The starting design is a nanobody against the addiction module toxin RelE, and it sits with all three CDRs on a patch of helix, strand and loop. Every structure and binding effect described here is a prediction, with no measurement behind it.

Target: MIEYSDNFLKEAKKLSKKYKLLKTDLKQAVNEILDNQDLGVYLGCDLYKKRVKNSSIPTGKSGGFRIIIYKQVEEKIILISIYSKNDKESLTDEELSELVNLHFNK

Starting nanobody: ELQLVESGGGLVQAGGSLTVSCAASGFTVRLSTMHWSRQAPGKERELVATIRLGGQIYYADTVKGRFTISRDNAKNTLYLQMNSLKPEDTAMYYCARDIIRRGGKPYWGQGTQVTVSG

A model of the two together, with the target as the first chain:
Amino acid sequence: MIEYSDNFLKEAKKLSKKYKLLKTDLKQAVNEILDNQDLGVYLGCDLYKKRVKNSSIPTGKSGGFRIIIYKQVEEKIILISIYSKNDKESLTDEELSELVNLHFNK
Amino acid sequence: ELQLVESGGGLVQAGGSLTVSCAASGFTVRLSTMHWSRQAPGKERELVATIRLGGQIYYADTVKGRFTISRDNAKNTLYLQMNSLKPEDTAMYYCARDIIRRGGKPYWGQGTQVTVSG
Repeated sequence: MIEYSDNFLKEAKKLSKKYKLLKTDLKQAVNEILDNQDLGVYLGCDLYKKRVKNSSIPTGKSGGFRIIIYKQVEEKIILISIYSKNDKESLTDEELSELVNLHFNK
Repeated sequence: ELQLVESGGGLVQAGGSLTVSCAASGFTVRLSTMHWSRQAPGKERELVATIRLGGQIYYADTVKGRFTISRDNAKNTLYLQMNSLKPEDTAMYYCARDIIRRGGKPYWGQGTQVTVSG
């Protein structure tokens, strides 16, 4: 079961206006998560960062999207944030923590 | 510069209660995954309780129902309330924090000794 935070949905909506193939790229990423349990790189504190192909540009995964995933053992998978490497290098530890807390406290 | 300072340990009779504290500086406890672990003489360190980023709490089976983890944002302090203490709870109790970006490797405090006499 995958859950989407309000922040993730807001960011995805914004990105979809700029990148026409975002929905397709997200569908592929979700399939990888569900079918292969491919959450990407573990960041600590139950957080993962998954590289996602941006099919709207030619740069492949290294220039594409990043999805921040929160998953506890034996719990549902929560998508917390999505951003393009073209727009943002990374999120700070404080930003990551705030996004998780916001999801659970609203 | 991260610091974790445990306090509140001591000698207590079996069946008694004790609260240990962990004062943190250099980071915000509310925005961290925090743990209590313990190590008895001659044994490996074991995880006792966790309070996670989203506020979800875990307890080891050996302490479930007797121990309560909590945090106080105003004091930037983590607590472990221990009730119905048993001699087997005797250990050095450590506060720890997971570090985002380092694969979750914990940073440990000095520990506070809890001794439960039977």

Numbering runs sequentially along each chain, without an antibody scheme. In CDR1, Leu31 rests against target Ser97 and Glu98, with a backbone hydrogen bond to Ser97, while Thr33 meets target Cys45. In CDR2, Arg52 forms a salt bridge with target Asp46 and leans on Gln72. Binder Leu53 covers target Cys45, Ser97 and Val100, and binder Gln56 hydrogen-bonds to target Tyr70 and Gln72.

In CDR3, Ile100 nestles among target Cys45, Leu47, Asp93 and Leu96. Its neighbour Arg101 pairs backbone to backbone with target Leu43, hydrogen-bonds to the Leu91 backbone and forms a salt bridge with Asp93. Each trial is built on and compared with the best design so far, the incumbent.

Trial 1, L53Q+I100L, is predicted to diminish binding. The variant cannot be placed reliably, so its contacts are unknown. It puts a polar amide near target Val100 and reshapes the side chain facing target Leu47 and Leu96, and either could spoil the fit.

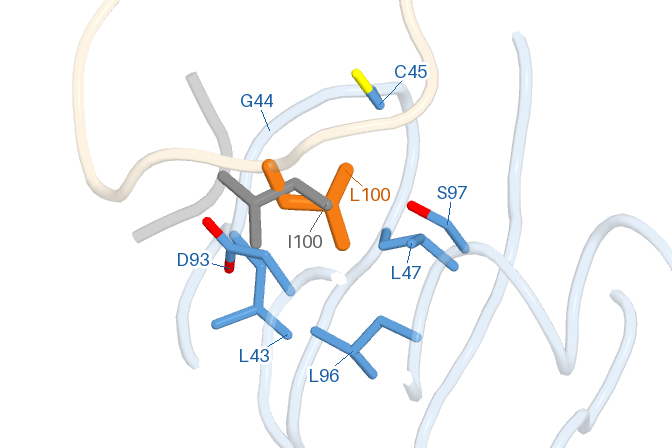
I100L beside target Cys45, Leu47 and Leu96, with the old side chain gray, the new one orange and target residues blue. The close-ups each come from a single predicted structure, whose polar contacts are dashed; the description keeps to bonds found in a majority of the models.

Trial 2, R52S+I100K, is predicted to bind more weakly. Its pose is uncertain, but serine cannot keep the salt bridge to target Asp46, and lysine brings charge to a largely hydrophobic patch.

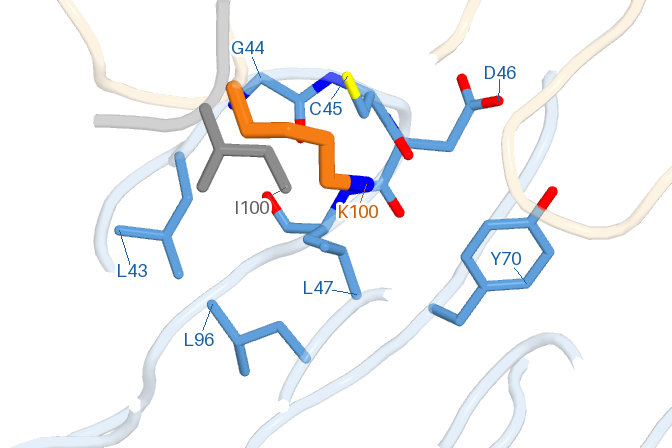
I100K laid onto the earlier design's pose, near target Cys45, Leu47 and Leu96.

In trial 3, L31R, computed binding goes down. Arginine might seem a natural partner for target Glu98, but no dependable structure supports that pairing. Leucine's compact, nonpolar shape may fit better against this helix.

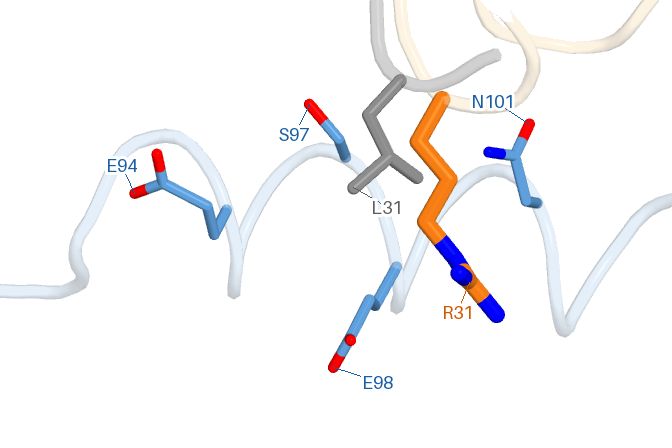
L31R with target Ser97, Glu98 and Asn101.

Trial 4, T33L+R101M, is disfavored by the calculation. The new contacts are unresolved. Leucine adds bulk beside target Cys45, while methionine lacks the charged group that lets arginine pair with target Asp93.

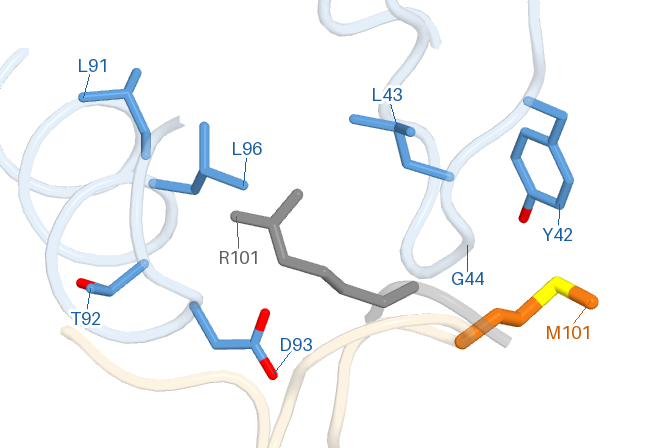
R101M near target Leu43, Leu91 and Asp93.

With D98R+I100V in trial 5, the modelled interaction gets weaker. Binder Asp98, which only grazes target Cys45, has its charge reversed, and valine offers less surface to target Leu47 and Leu96. With two changes and an unsettled pose, the cause stays open.

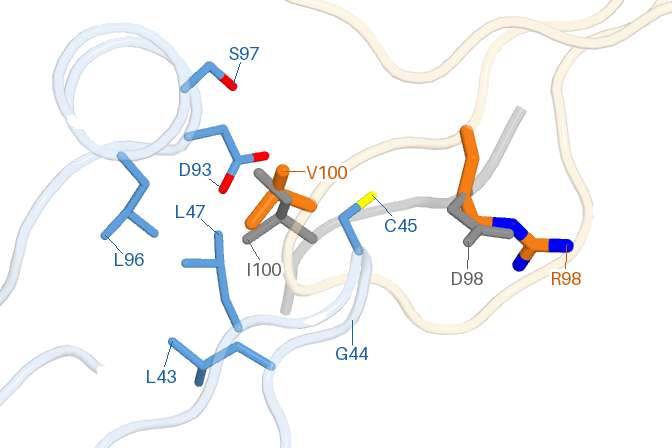
I100V and D98R around target Cys45, Leu47 and Leu96.

Trial 6, D98Y+I100F, is predicted to diminish binding. Two aromatic rings replace smaller side chains near target Cys45. Crowding is plausible, though there is no trustworthy model in which to check it.

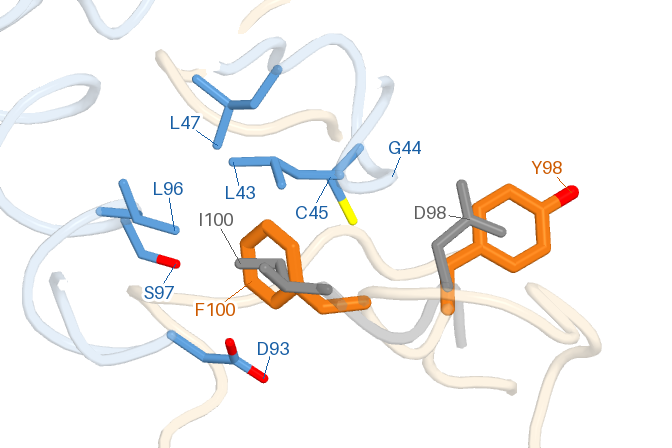
I100F and D98Y with target Cys45, Asp93 and Leu96.

For trial 7, R52E+G104A, computed binding goes down. The placement is doubtful, but glutamate would face a like charge in target Asp46. Alanine also restricts the binder backbone where it skims target Leu43 and Gly44.

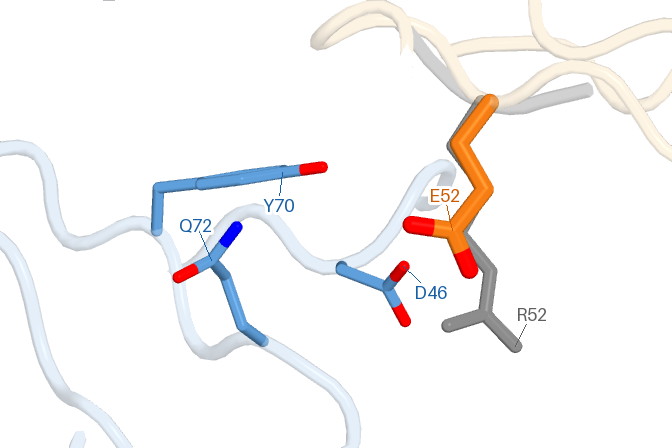
R52E beside target Asp46, Tyr70 and Gln72.

Trial 8, I100T+R102Y, is predicted to bind more weakly. Threonine makes the contact with target Leu47 and Leu96 smaller and more polar. Binder Arg102 has no consistent partner to lose, yet its replacement could still matter, and no clear binding mode emerges.

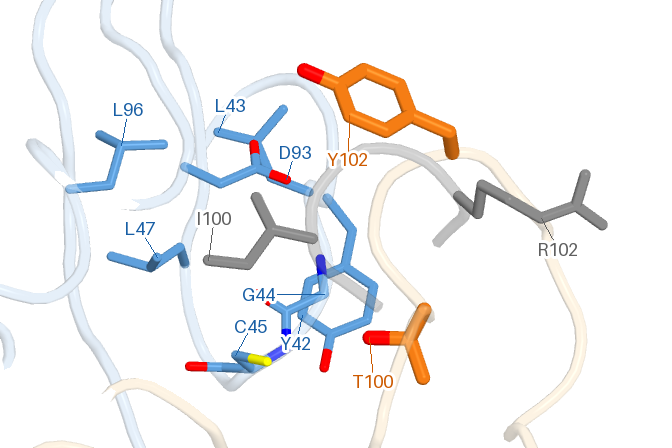
I100T and R102Y laid onto the earlier design's pose, near target Tyr42, Leu47 and Leu96.

Trial 9, R52M+R101D, is disfavored by the calculation. Although the geometry is uncertain, both salt-bridging arginines are gone, and the new aspartate could repel target Asp93.

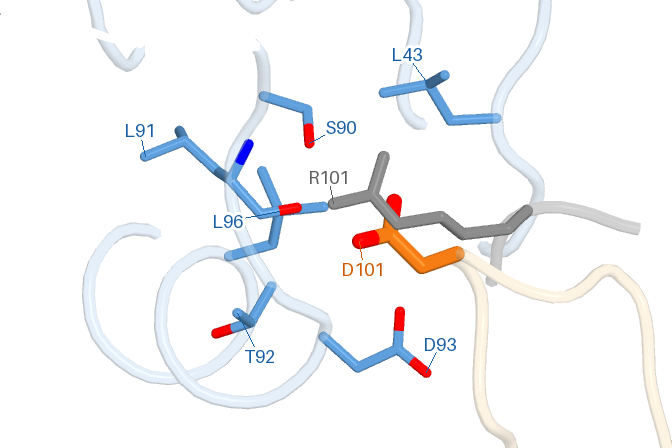
R101D with target Leu43, Leu91 and Asp93.

In trial 10, L31I+L53Y, the modelled interaction gets weaker. Both binder leucines originally lie against target Ser97. Branching nearer the backbone or adding a large ring could disturb that fit, but the variant's position is too uncertain to tell.

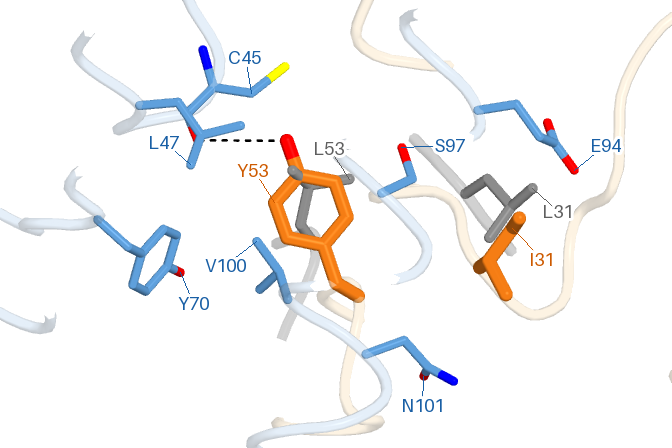
L53Y and L31I near target Tyr70, Ser97 and Val100.

Trial 11, I100S, is predicted to diminish binding. It yields no reliable pose, but it does isolate binder position 100. A small, polar serine probably cannot cover target Cys45, Leu47 and Leu96 as isoleucine does.

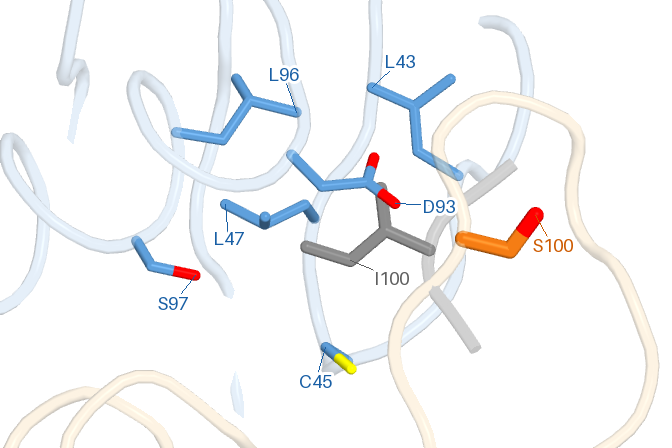
I100S beside target Cys45, Leu47 and Leu96.

With L31T+G104H in trial 12, computed binding goes down, leaving the start as the incumbent. Threonine offers the target helix less nonpolar surface, and histidine adds bulk near target Leu43 and Gly44. Without a settled structure, either explanation is tentative.

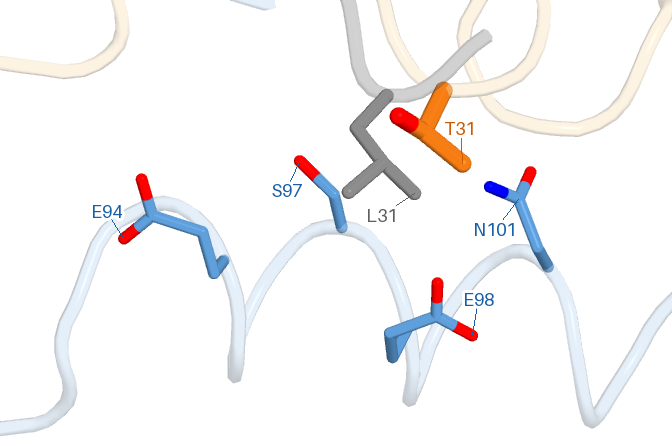
L31T with target Ser97, Glu98 and Asn101.

Trial 13, G54D, is predicted to boost binding greatly and becomes the incumbent. Glycine only brushes target Tyr70, Val100, Asn101 and Phe104. Aspartate hydrogen-bonds to target Tyr70 and Gln72, adds a backbone hydrogen bond with Tyr70, and lies against Tyr70 and Phe104. Its carboxylate is a good hydrogen-bond acceptor, which likely suits the tyrosine hydroxyl and glutamine amide. Nearby, binder Gln56 gains a hydrogen bond to target Glu74, while it and binder Arg52 stop leaning on target Gln72.

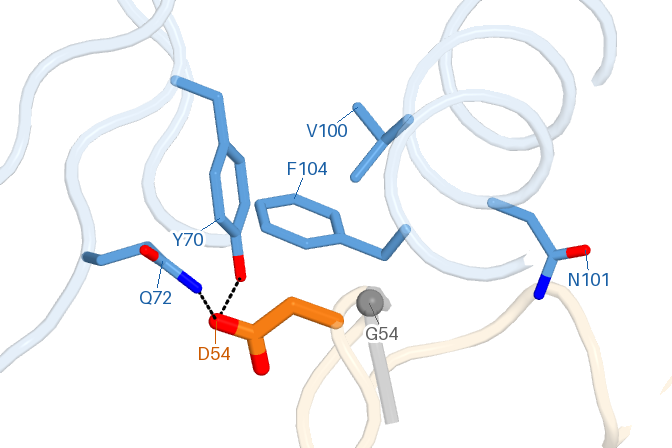
G54D among target Tyr70, Gln72 and Phe104.

Trial 14, I99E+G103P, is predicted to bind more tightly, and both changes carry forward. Binder position 99 stays peripheral, its light contacts shifting from target Cys45 and Asp93 to Leu43 and Cys45. Binder Pro103 settles against target Tyr42, where glycine has no lasting contact. Proline fits well against aromatic rings and may stiffen the loop, although the paired changes cannot be credited separately.

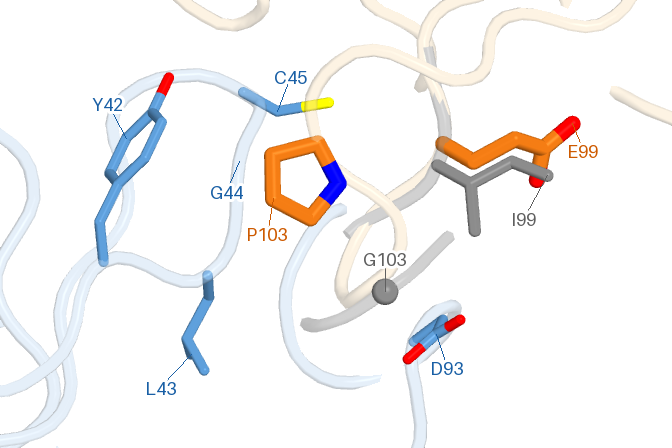
I99E and G103P near target Tyr42, Leu43 and Cys45.

Trial 15, D98M, is disfavored by the calculation. Either side chain only grazes target Cys45, so the effect looks indirect. Binder Pro103 loses target Tyr42, and binder Glu99 comes close to the like charge of target Asp93. A new contact between binder Ile100 and target Leu43 apparently fails to compensate.

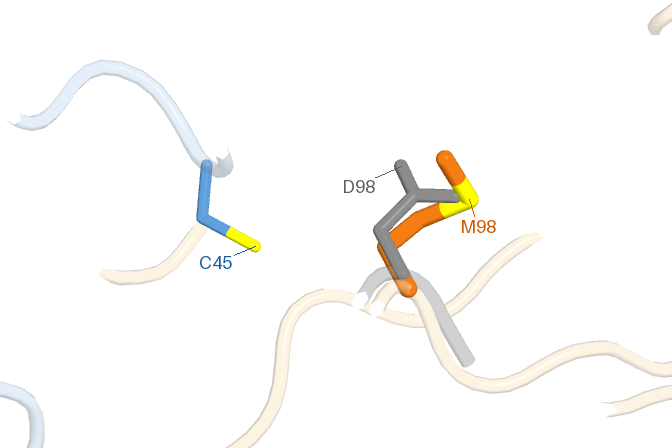
D98M beside target Cys45.

In trial 16, L53Y, computed binding goes down sharply. The incumbent's leucine fits among target Cys45, Tyr70, Ser97 and Val100, whereas the tyrosine variant cannot be positioned with any certainty. The ring is probably too large for this space, which would also fit trial 10.

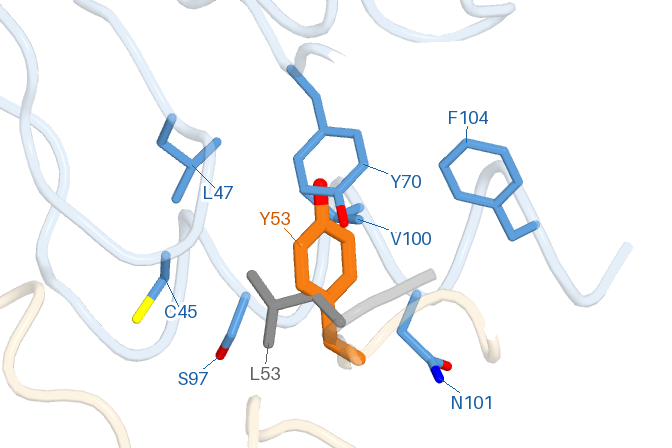
L53Y laid onto the earlier design's pose, among target Cys45, Tyr70, Ser97 and Val100.

With T33V+Y58T in trial 17, the modelled interaction gets stronger, making this variant the incumbent. Valine keeps the contact with target Cys45 while swapping a hydroxyl for a methyl, plausibly a better match for a fairly nonpolar cysteine. Binder Thr58 lightly touches target Val73, whereas the tyrosine has no regular partner. Either change could account for the gain.

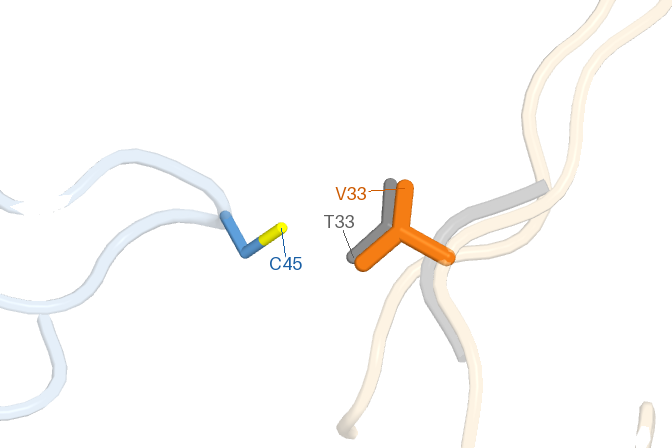
T33V beside target Cys45.

Trial 18, D54N+I100F, is predicted to bind much more weakly, so the incumbent stays. Asparagine keeps the contacts with target Tyr70 and Phe104 but loses the charge and the hydrogen bond to Gln72. Phenylalanine retains isoleucine's partners and adds target Gly44, while binder Leu31 gains packing against target Ser97. The lost bond or a strained aromatic fit may outweigh these additions, but the contacts do not clearly explain so large a drop.

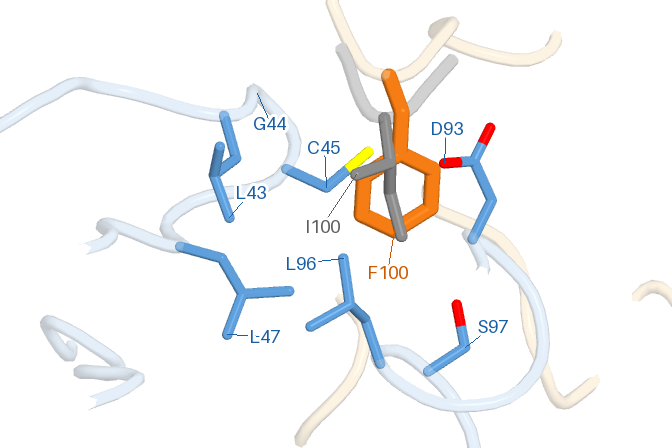
I100F with target Gly44, Cys45, Leu47 and Leu96.

The best design overall comes from trial 17. It carries T33V+G54D+Y58T+I99E+G103P and is predicted to bind far more tightly than the start.

Final nanobody: ELQLVESGGGLVQAGGSLTVSCAASGFTVRLSVMHWSRQAPGKERELVATIRLDGQITYADTVKGRFTISRDNAKNTLYLQMNSLKPEDTAMYYCARDEIRRPGKPYWGQGTQVTVSG

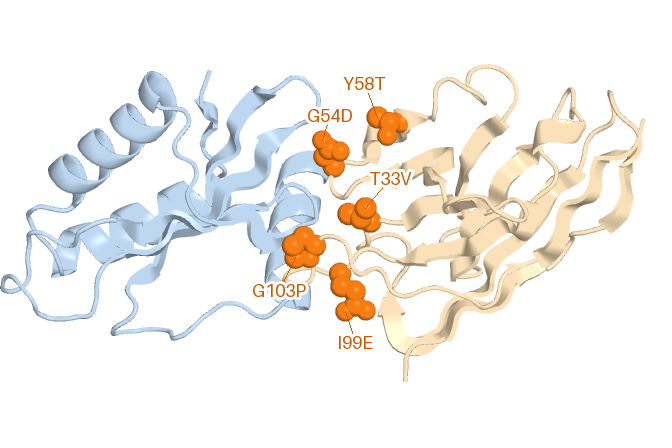
The whole final complex, with the target pale blue, the binder pale orange and side chains that differ from the start as orange spheres.

Against this face of RelE, the predictions favor aliphatic side chains flanked by well-matched polar groups. Binder Leu53 fits against target Tyr70, Ser97 and Val100, and binder Ile100 covers target Cys45, Leu47 and Leu96. Arginines at binder positions 52 and 101 answer target Asp46 and Asp93, although their replacements are only tested alongside other changes. The clearest single gain is aspartate at binder position 54, hydrogen-bonded to target Tyr70 and Gln72. Binder Val33 on target Cys45 and binder Pro103 on target Tyr42 are also favored, together with binder Thr58 and Glu99, respectively.

The predictions argue against tyrosine at binder position 53, serine at 100 and arginine at 31, and more tentatively against removing either salt bridge. They also favor keeping binder Asp98, which hardly contacts the target but may help hold CDR3 in shape.